Biochemist: Which surface does this antibody fragment cover on its target, large ribosomal subunit protein uL23 from Candidatus Gottesmanbacteria?

The target sequence is: MKNSVIVVRPIISERSLSDAQKGVFTFEVVKNATKGKAASEISRLFNVKVTGITSQIVKGKTRFAGRKRIKVRQPDIKKVRVTLTKGQTITLFEVGQTA

The starting heavy and light variable domains are: VH: QVQLQQSAAELARPGASVKMSCKASGYDFTGHAMHWVKQRPGQGLEWIGYINPLFDVIEYNQNFKDKTTLTADKSSSTAYMQLNSLTSEDSAVYYCARMQGISHRYYWGQGTLVTVSA VL: DIVLTQSPASLAVSLGQRATISCRASESVKYQRRNLLNWFQQTPGQPPKLLIYGASNLASGVPARFSGSGSGTDFSLNIHPMEEDDTAMYFCQQPYSSSITFGGGTKLEIK

Here is the predicted structure of the unmutated complex.
């Protein structure tokens, strides 16, 4: 039975935390999710109203892994950036950064 | 306060259709999914699906996809569920509910009883 | 779909004693270190009432004799001490998946 979780994880980085202070929240979603579906699921999971969403595919990088340094290409991911109704936030991004 | 007011009980014959309503108040109807749940007498709870009026997103339990139609009217803050091709197996109480994945608060309507008899 | 298996299906407990109901999920319901597993109480003729959310968090207005525990796939609801008002049906529910599911229910009665 396949897991139907559409919002895979929050993307936590220096940039995404900075964006969160400006009201923009960044997530990895399953590649086949439409923007409407992703927005609905973020709203459901975090009890917020999504007012805007954009998406992009982030190409996987090639790196070398293990002691033998085998060449590995990481999978592509689908990233969405959402904005919320004024005054709402998603607390997963509260590990804030200095401005 | 959040309130979900459901329509009155329905008595229907096999093969007919019924459409019930769930009127929401006390929150922004367009920002949240409305869920529907079936409970036959003495039985457990069975999730039917949800509709989120934002972006018109609808999800169905696969078992109800051909039985039910979910709609919403944003101007009246009312969600609707239609049951088609009624059989005795459709006799149940149907709840609308606002459910959240992480929230400690959710709200249920009072239920609409549907009775299907020959 | 994520199947929730409750046990026992029926349980009779003496006043003042401990009642324990288990719920096992067919897949983990842990999202970002949070266990998305709720417990509901339902008395006849009423809609379900939230008791526990996030596996172990007590809902507002629920007596402290109710508690929840577990992680990932295995969860328990405990009631101690058992009181007359606790006679009801109890359901677990996972809101982890967009395809929400409920456990089959446990009927709890005074012995």
């Amino acid at each position: 039975m396949k897991n139907s979780v559409i919002v895979v994880r929050p993307i936590i980085s220096e940039r995404s935390l900075s964006d969160a202070q400006k009201g923009v929240f960044t997530f990895e979603v399953v590649k086949n999710a439409t923007k409407g579906k992703a927005a609905s699921e973020i709203s459901r999971l975090f009890n917020v109203k999504v007012t805007g969403i954009t998406s992009q595919i982030v190409k996987g990088k090639t790196r070398f892994a293990g002691r033998k340094r085998i060449k590995v290409r990481q999978p592509d991911i689908k990233k969405v950036r959402v904005t919320l109704t004024k005054g709402q936030t998603i607390t997963l991004f509260e590990v804030g950064q200095t401005a | 306060q959040v309130q979900l007011q459901q329509s009155a009980a329905e008595l229907a014959r096999p093969g007919a259709s019924v459409k019930m309503s769930c009127k929401a108040s006390g929150y922004d109807f367009t920002g949240h999914a409305m869920h529907w749940v079936k409970q036959r007498p003495g039985q457990g709870l069975e999730w039917i699906g949800y509709i989120n009026p934002l972006f018109d997103v609808i999800e169905y339990n696969q078992n109800f996809k051909d039985k039910t139609t979910l709609t919403a009217d944003k101007s009246s803050s009312t969600a609707y569920m239609q049951l088609n091709s009624l059989t005795s197996e459709d006799s149940a109480v149907y709840y609308c509910a606002r459910m959240q994945g992480i929230s400690h608060r959710y709200y249920w309507g009072q239920g609409t009883l549907v009775t299907v008899s020959a | 779909d994520i199947v929730l298996t409750q046990s026992p299906a029926s349980l009779a407990v003496s006043l003042g004693q401990r009642a324990t109901i288990s719920c096992r999920a067919s897949e983990s319901v842990k999202y970002q270190r949070r266990n998305l597993l709720n417990w509901f109480q339902q008395t006849p003729g009423q809609p379900p009432k939230l008791l526990i959310y996030g596996a172990s968090n007590l809902a507002s207005g629920v007596p402290a004799r109710f508690s929840g525990s577990g992680s990932g796939t295995d969860f328990s609801l405990n009631i101690h001490p058992m009181e007359e008002d606790d006679t009801a049906m109890y359901f677990c529910q996972q809101p982890y998946s967009s395809s929400i599911t409920f456990g089959g229910g446990t009927k709890l009665e005074i012995k």

Structural biologist: It covers the helix from G36 to F46, the loop after it, and a stretch near the N-terminus. Numbering runs sequentially along each chain, without an antibody scheme. Every structure and outcome here is a computed prediction, not a laboratory measurement.

Biochemist: What happens with heavy Y50H, heavy F55L and light Q32K together?

Structural biologist: The variant comes out far behind in the prediction. Originally, heavy Y50 hydrogen-bonds to target E41, heavy F55 lies against G36 and A39, and light Q32 against R9 and P10. The variant has no reliable placement, and no single change can be blamed.

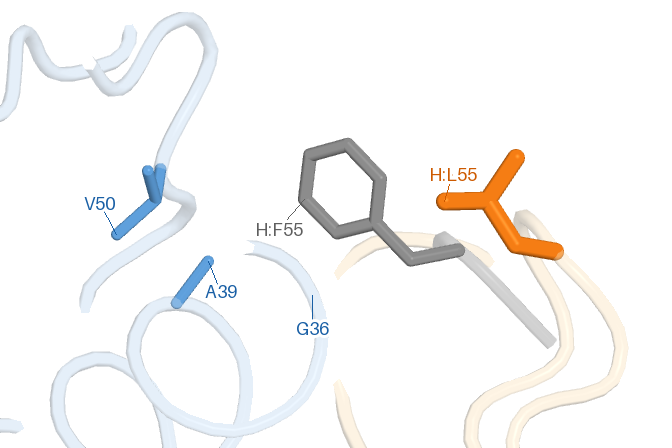
Heavy F55L overlaid on the earlier pose near G36, A39 and V50, with the old side chain gray, the new one orange and target residues blue. These views use one predicted model apiece and draw its polar contacts as dashes; a bond that most other predictions lack is treated as absent in the text.

Biochemist: And light Y96E, in CDR-L3?

Structural biologist: Predicted binding is sharply reduced. The tyrosine rests on target V5 while its backbone hydrogen-bonds to R44. Glutamate leaves the pose uncertain, perhaps because a negative charge sits poorly near V5 and the acidic E41.

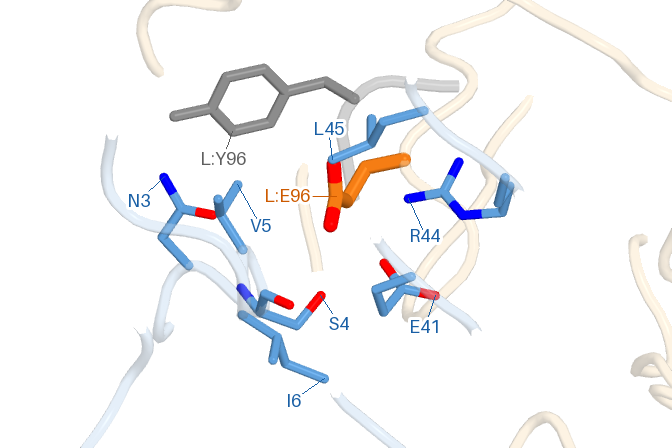
Light Y96E overlaid on the earlier pose near target V5, E41 and R44.

Biochemist: How about heavy N52I, in CDR-H2?

Structural biologist: It is predicted to destabilize the complex. Asparagine hydrogen-bonds to target S40, which isoleucine's side chain cannot do. That loss is a plausible cause, though the new pose is unresolved.

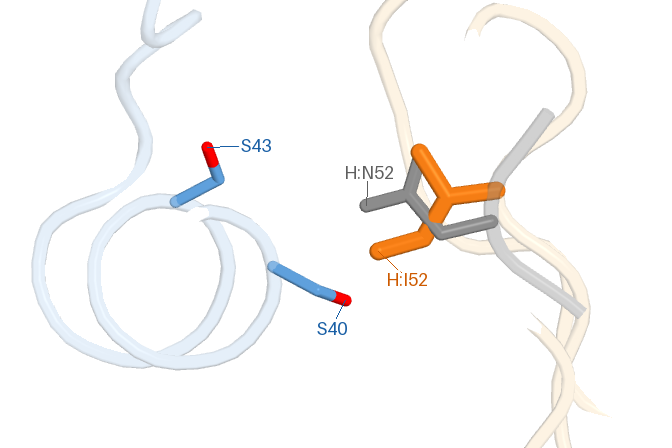
Heavy N52I overlaid on the earlier pose beside target S40 and S43.

Biochemist: What does light S98Y do?

Structural biologist: Predicted binding is essentially unchanged. Serine only grazes target S4, I6, E41 and R44. Tyrosine settles against I6, but heavy E59 stops packing against target K37, so the effects may cancel. We keep serine.

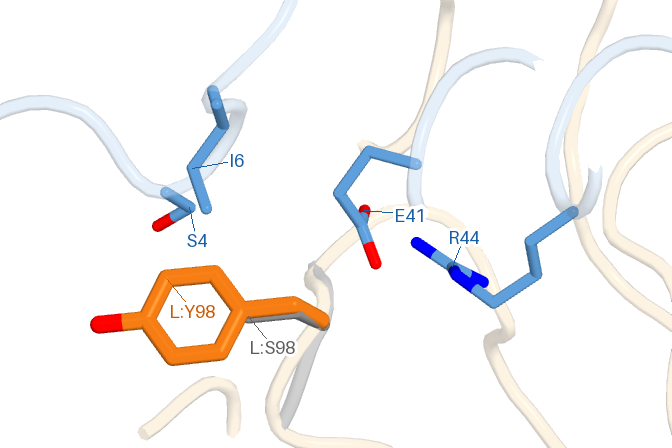
Light S98Y among target S4, I6, E41 and R44.

Biochemist: And light Y31Q, in CDR-L1?

Structural biologist: This is predicted to diminish binding greatly. Tyrosine covers target V5 and F46 and hydrogen-bonds to the V7 backbone. Glutamine yields no dependable pose; it can form hydrogen bonds, but presumably cannot replace a ring on that hydrophobic patch.

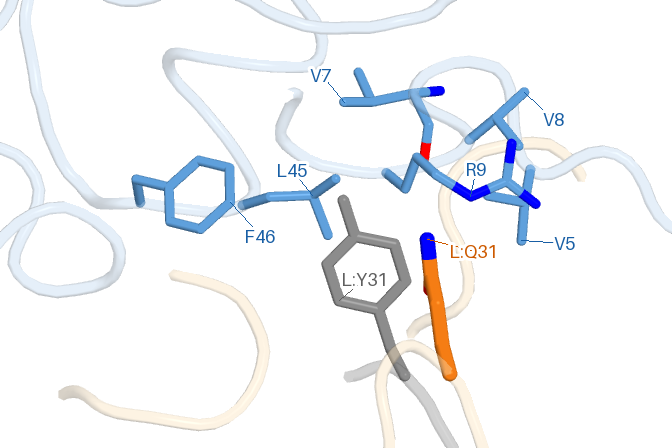
Light Y31Q overlaid on the earlier pose near target V5, V7 and F46.

Biochemist: What about heavy L54H?

Structural biologist: It falls far behind in the prediction. Leucine leans on target K49, whose long hydrocarbon stem may suit it better than a polar ring. With histidine, the arrangement is too uncertain to check that.

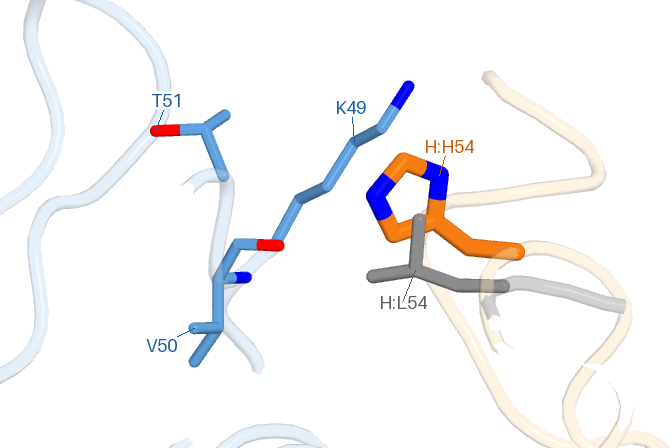
Heavy L54H near target K49, V50 and T51.

Biochemist: Back at light 98, how does S98D fare?

Structural biologist: Predicted binding is reduced. Serine's glancing contacts give way to an uncertain pose. Since tyrosine is tolerated, size seems an unlikely cause; aspartate may instead repel target E41.

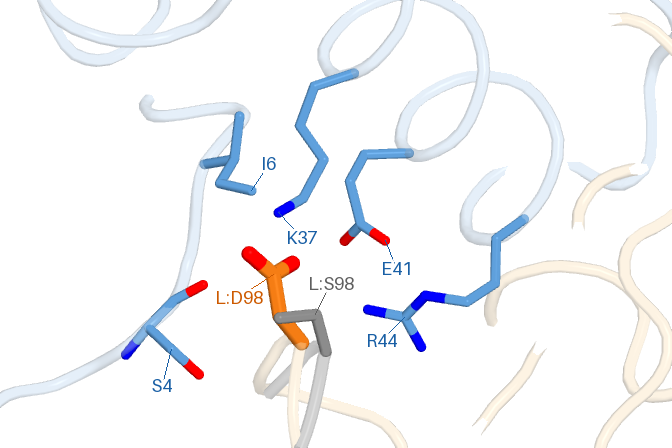
Light S98D overlaid on the earlier pose near target K37, E41 and R44.

Biochemist: And light Q32Y?

Structural biologist: That is predicted to boost binding, and it becomes the working design. Glutamine lies against target R9 and P10, whereas tyrosine spans P10 and L92. Both are nonpolar, so the ring probably makes the better partner.

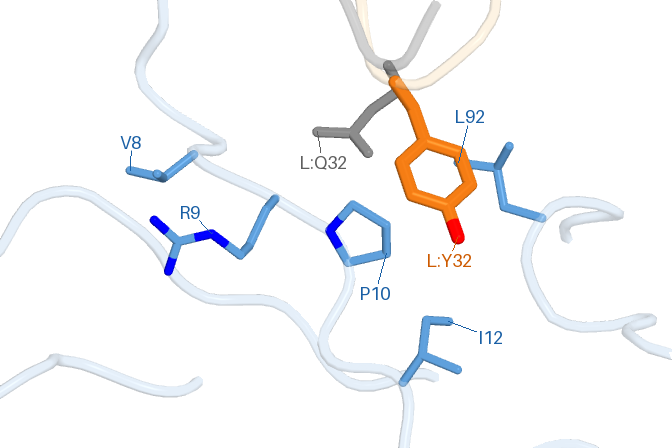
Light Q32Y beside target R9, P10 and L92.

Biochemist: What comes of adding heavy A33Q, in CDR-H1?

Structural biologist: The variant comes out ahead in the prediction and joins the working design. Alanine makes no lasting contact. Glutamine reaches the target helix, hydrogen-bonding to E41 and to both the side chain and backbone of S40, and resting against R44. That network apparently outweighs heavy Y50 losing its bond to E41.

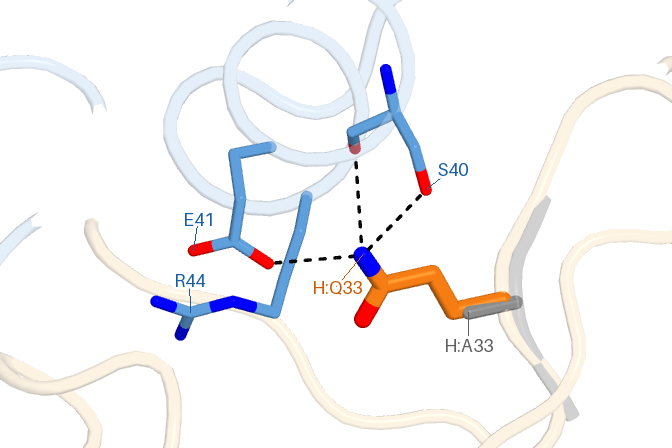
Heavy A33Q with target S40, E41 and R44.

Biochemist: Next door, what about heavy H32L?

Structural biologist: It is predicted to diminish binding. Histidine here brushes target N47 and V48, and leucine brushes S43 and V48. Such faint contacts do not explain the drop.

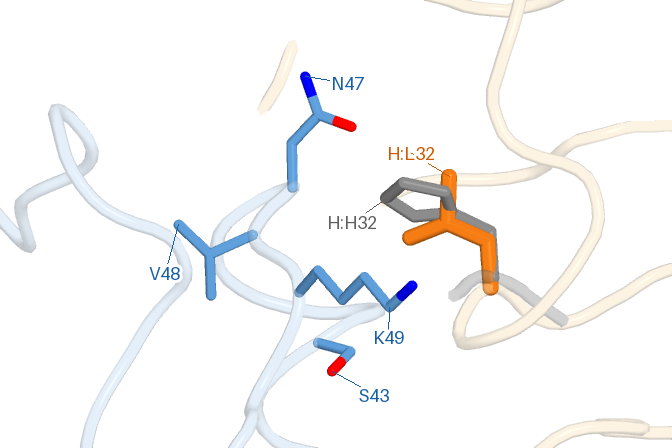
Heavy H32L near target S43, N47 and V48.

Biochemist: Suppose we combine heavy Q100D, light K30I and light I100Y?

Structural biologist: Together they are predicted to stabilize the complex, and all three carry forward. Light 100 goes from skimming target R44 to packing against it with a hydrogen bond, a familiar tyrosine–arginine pairing. Heavy 100 gives up its bond to N47 and only grazes R44 and N47. Light 30 makes no persistent contact either way.

Nearby contacts shift too: the heavy G31 backbone gains a bond to target S43, and the light Y96 backbone bonds to R44 while that of light S97 lets go. The tyrosine is a tempting explanation, but no variant isolates it.

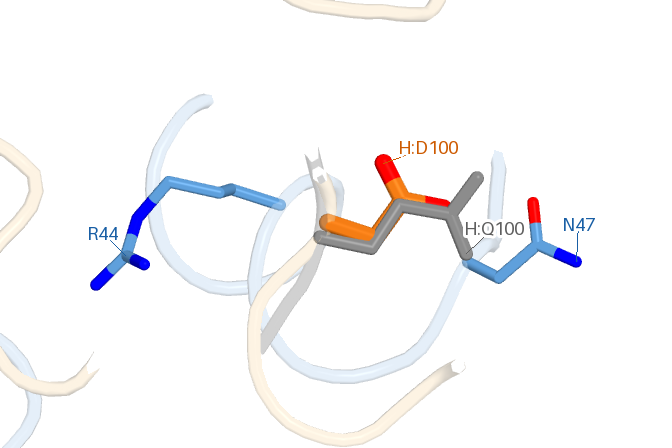
Heavy Q100D beside target R44 and N47.

Biochemist: And heavy T30M, heavy D100G and light Y32V together?

Structural biologist: Predicted binding is about level, so the working design stands. Methionine loses threonine's hydrogen bond to target K49, glycine gains a backbone bond to R44, and valine still covers P10 and L92. Gains and losses could be masking each other.

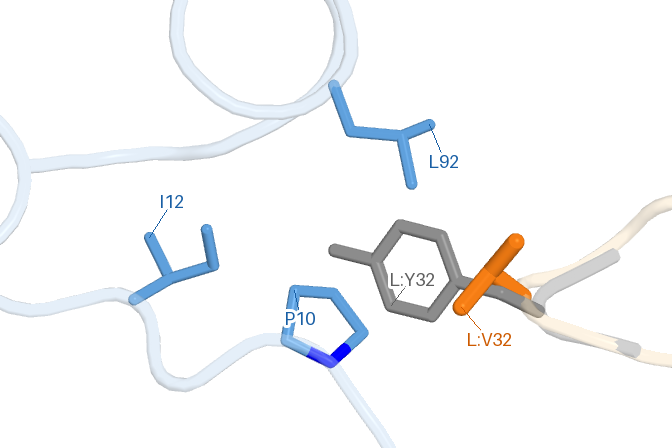
Light Y32V near target P10, I12 and L92.

Biochemist: What does heavy H32Y give?

Structural biologist: It comes out about even in the prediction, and histidine stays. In the working design, histidine rests on target V48. Tyrosine adds packing with N47 and K49, plus hydrogen bonds to Q88 and the K49 backbone, without evident benefit. Given leucine's result, a flat ring with a polar group may be what suits this position.

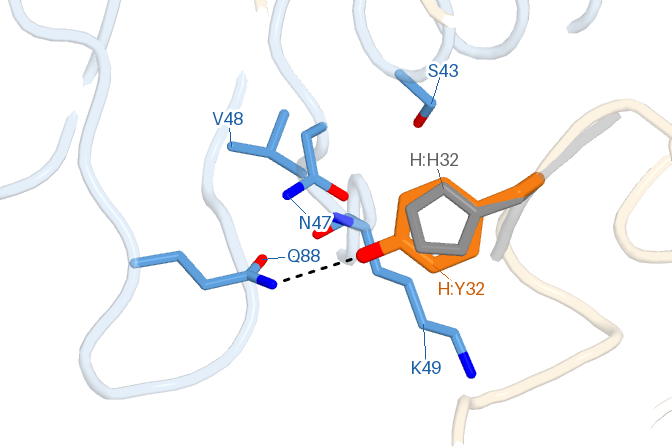
Heavy H32Y with target N47, V48, K49 and Q88.

Biochemist: How about heavy I102V, in CDR-H3?

Structural biologist: Predicted binding is effectively unchanged, and we keep isoleucine. Both residues cover target L45 and F46 and form a backbone-to-backbone bond with L45. With valine, heavy S103 also meets F46, possibly offsetting the smaller side chain.

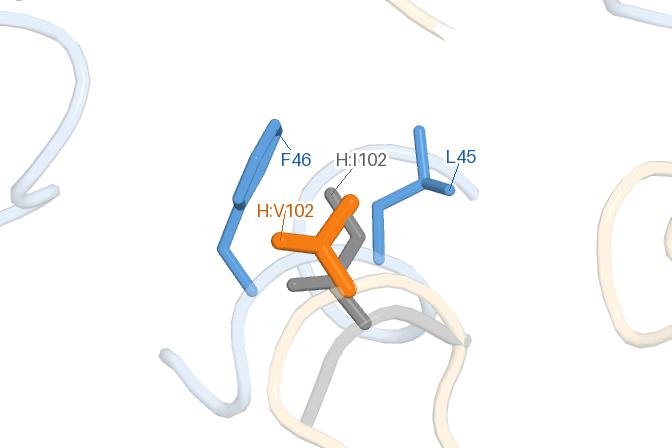
Heavy I102V against target L45 and F46.

Biochemist: What about heavy D100Y, heavy G101Y and light S97R?

Structural biologist: The combination is predicted to destabilize the complex severely. Heavy Y100 now presses against target R44 and N47. Heavy 101 trades glycine's backbone bond with R44 for packing on L45 and F46 and a bond to the L45 backbone. Light 97 shifts from S4 to N3 and V5.

Meanwhile, heavy T30, G31 and H32 lose their contacts with target K49, S43 and V48, respectively. The added bulk may displace CDR-H1, but the three changes cannot be separated.

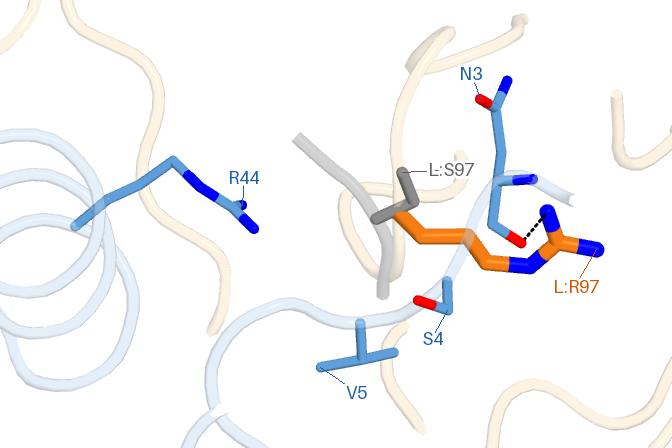
Light S97R near target N3, S4 and V5.

Biochemist: And light Y96R?

Structural biologist: It lands level with the working design in the prediction, so tyrosine remains. Arginine preserves both the packing on target V5 and the backbone bond to R44. The ring therefore seems dispensable, which points to glutamate's charge or shorter reach as the earlier problem.

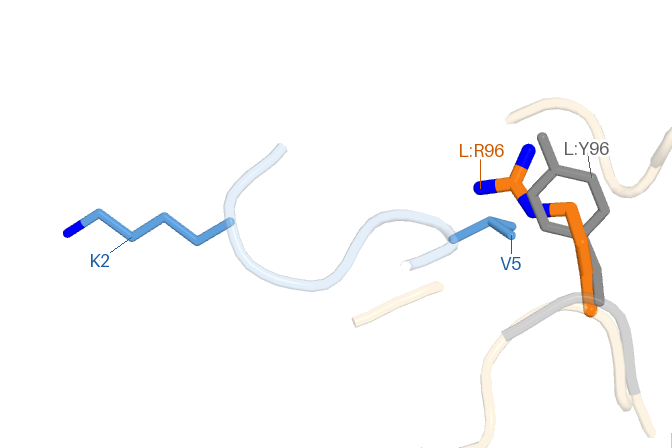
Light Y96R beside target K2 and V5.

Biochemist: What does heavy I102W do?

Structural biologist: Predicted binding holds steady, and isoleucine stays. Tryptophan retains the contacts with target L45 and F46 and reaches L92. Light Y31 gains contacts with V7, V8 and P10, while heavy S103 leaves N47. This site seems to accept hydrophobic side chains of very different sizes.

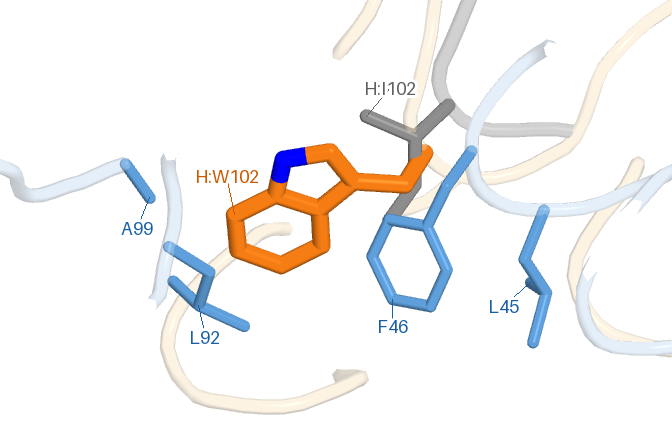
Heavy I102W with target L45, F46 and L92.

Biochemist: Which design is best overall?

Structural biologist: The one carrying heavy A33Q and Q100D with light K30I, Q32Y and I100Y. It comes out far ahead of the start in the prediction, with a confidently modelled interface.

Its sequences are: VH: QVQLQQSAAELARPGASVKMSCKASGYDFTGHQMHWVKQRPGQGLEWIGYINPLFDVIEYNQNFKDKTTLTADKSSSTAYMQLNSLTSEDSAVYYCARMDGISHRYYWGQGTLVTVSA VL: DIVLTQSPASLAVSLGQRATISCRASESVIYYRRNLLNWFQQTPGQPPKLLIYGASNLASGVPARFSGSGSGTDFSLNIHPMEEDDTAMYFCQQPYSSSYTFGGGTKLEIK

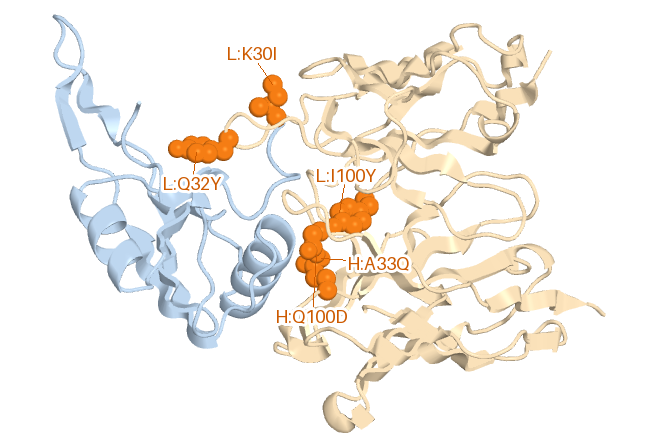
The final complex, with the target pale blue, the binder pale orange and side chains that differ from the start as orange spheres.

Biochemist: So what does this target want from a binder?

Structural biologist: Along the helix, the predictions favor hydrogen-bonding amides: heavy Q33 for target S40 and E41, and heavy N52 for S40. Target R44 is a hub, held by binder backbone groups and light Y100, although that tyrosine's own contribution is unknown. Heavy D28 and E59 supply salt bridges to target K49 and K37, and heavy 54 prefers leucine to histidine beside K49.

On the nonpolar surface, they favor tyrosine at light 31 by target V5 and L45, tyrosine over glutamine at light 32 by P10 and L92, and a hydrophobic residue at heavy 102 over L45 and F46. They disfavor acidic residues at light 96 and 98, leucine at heavy 32, and combined bulky changes at heavy 100, heavy 101 and light 97. Extra contacts alone do not reliably improve predicted binding.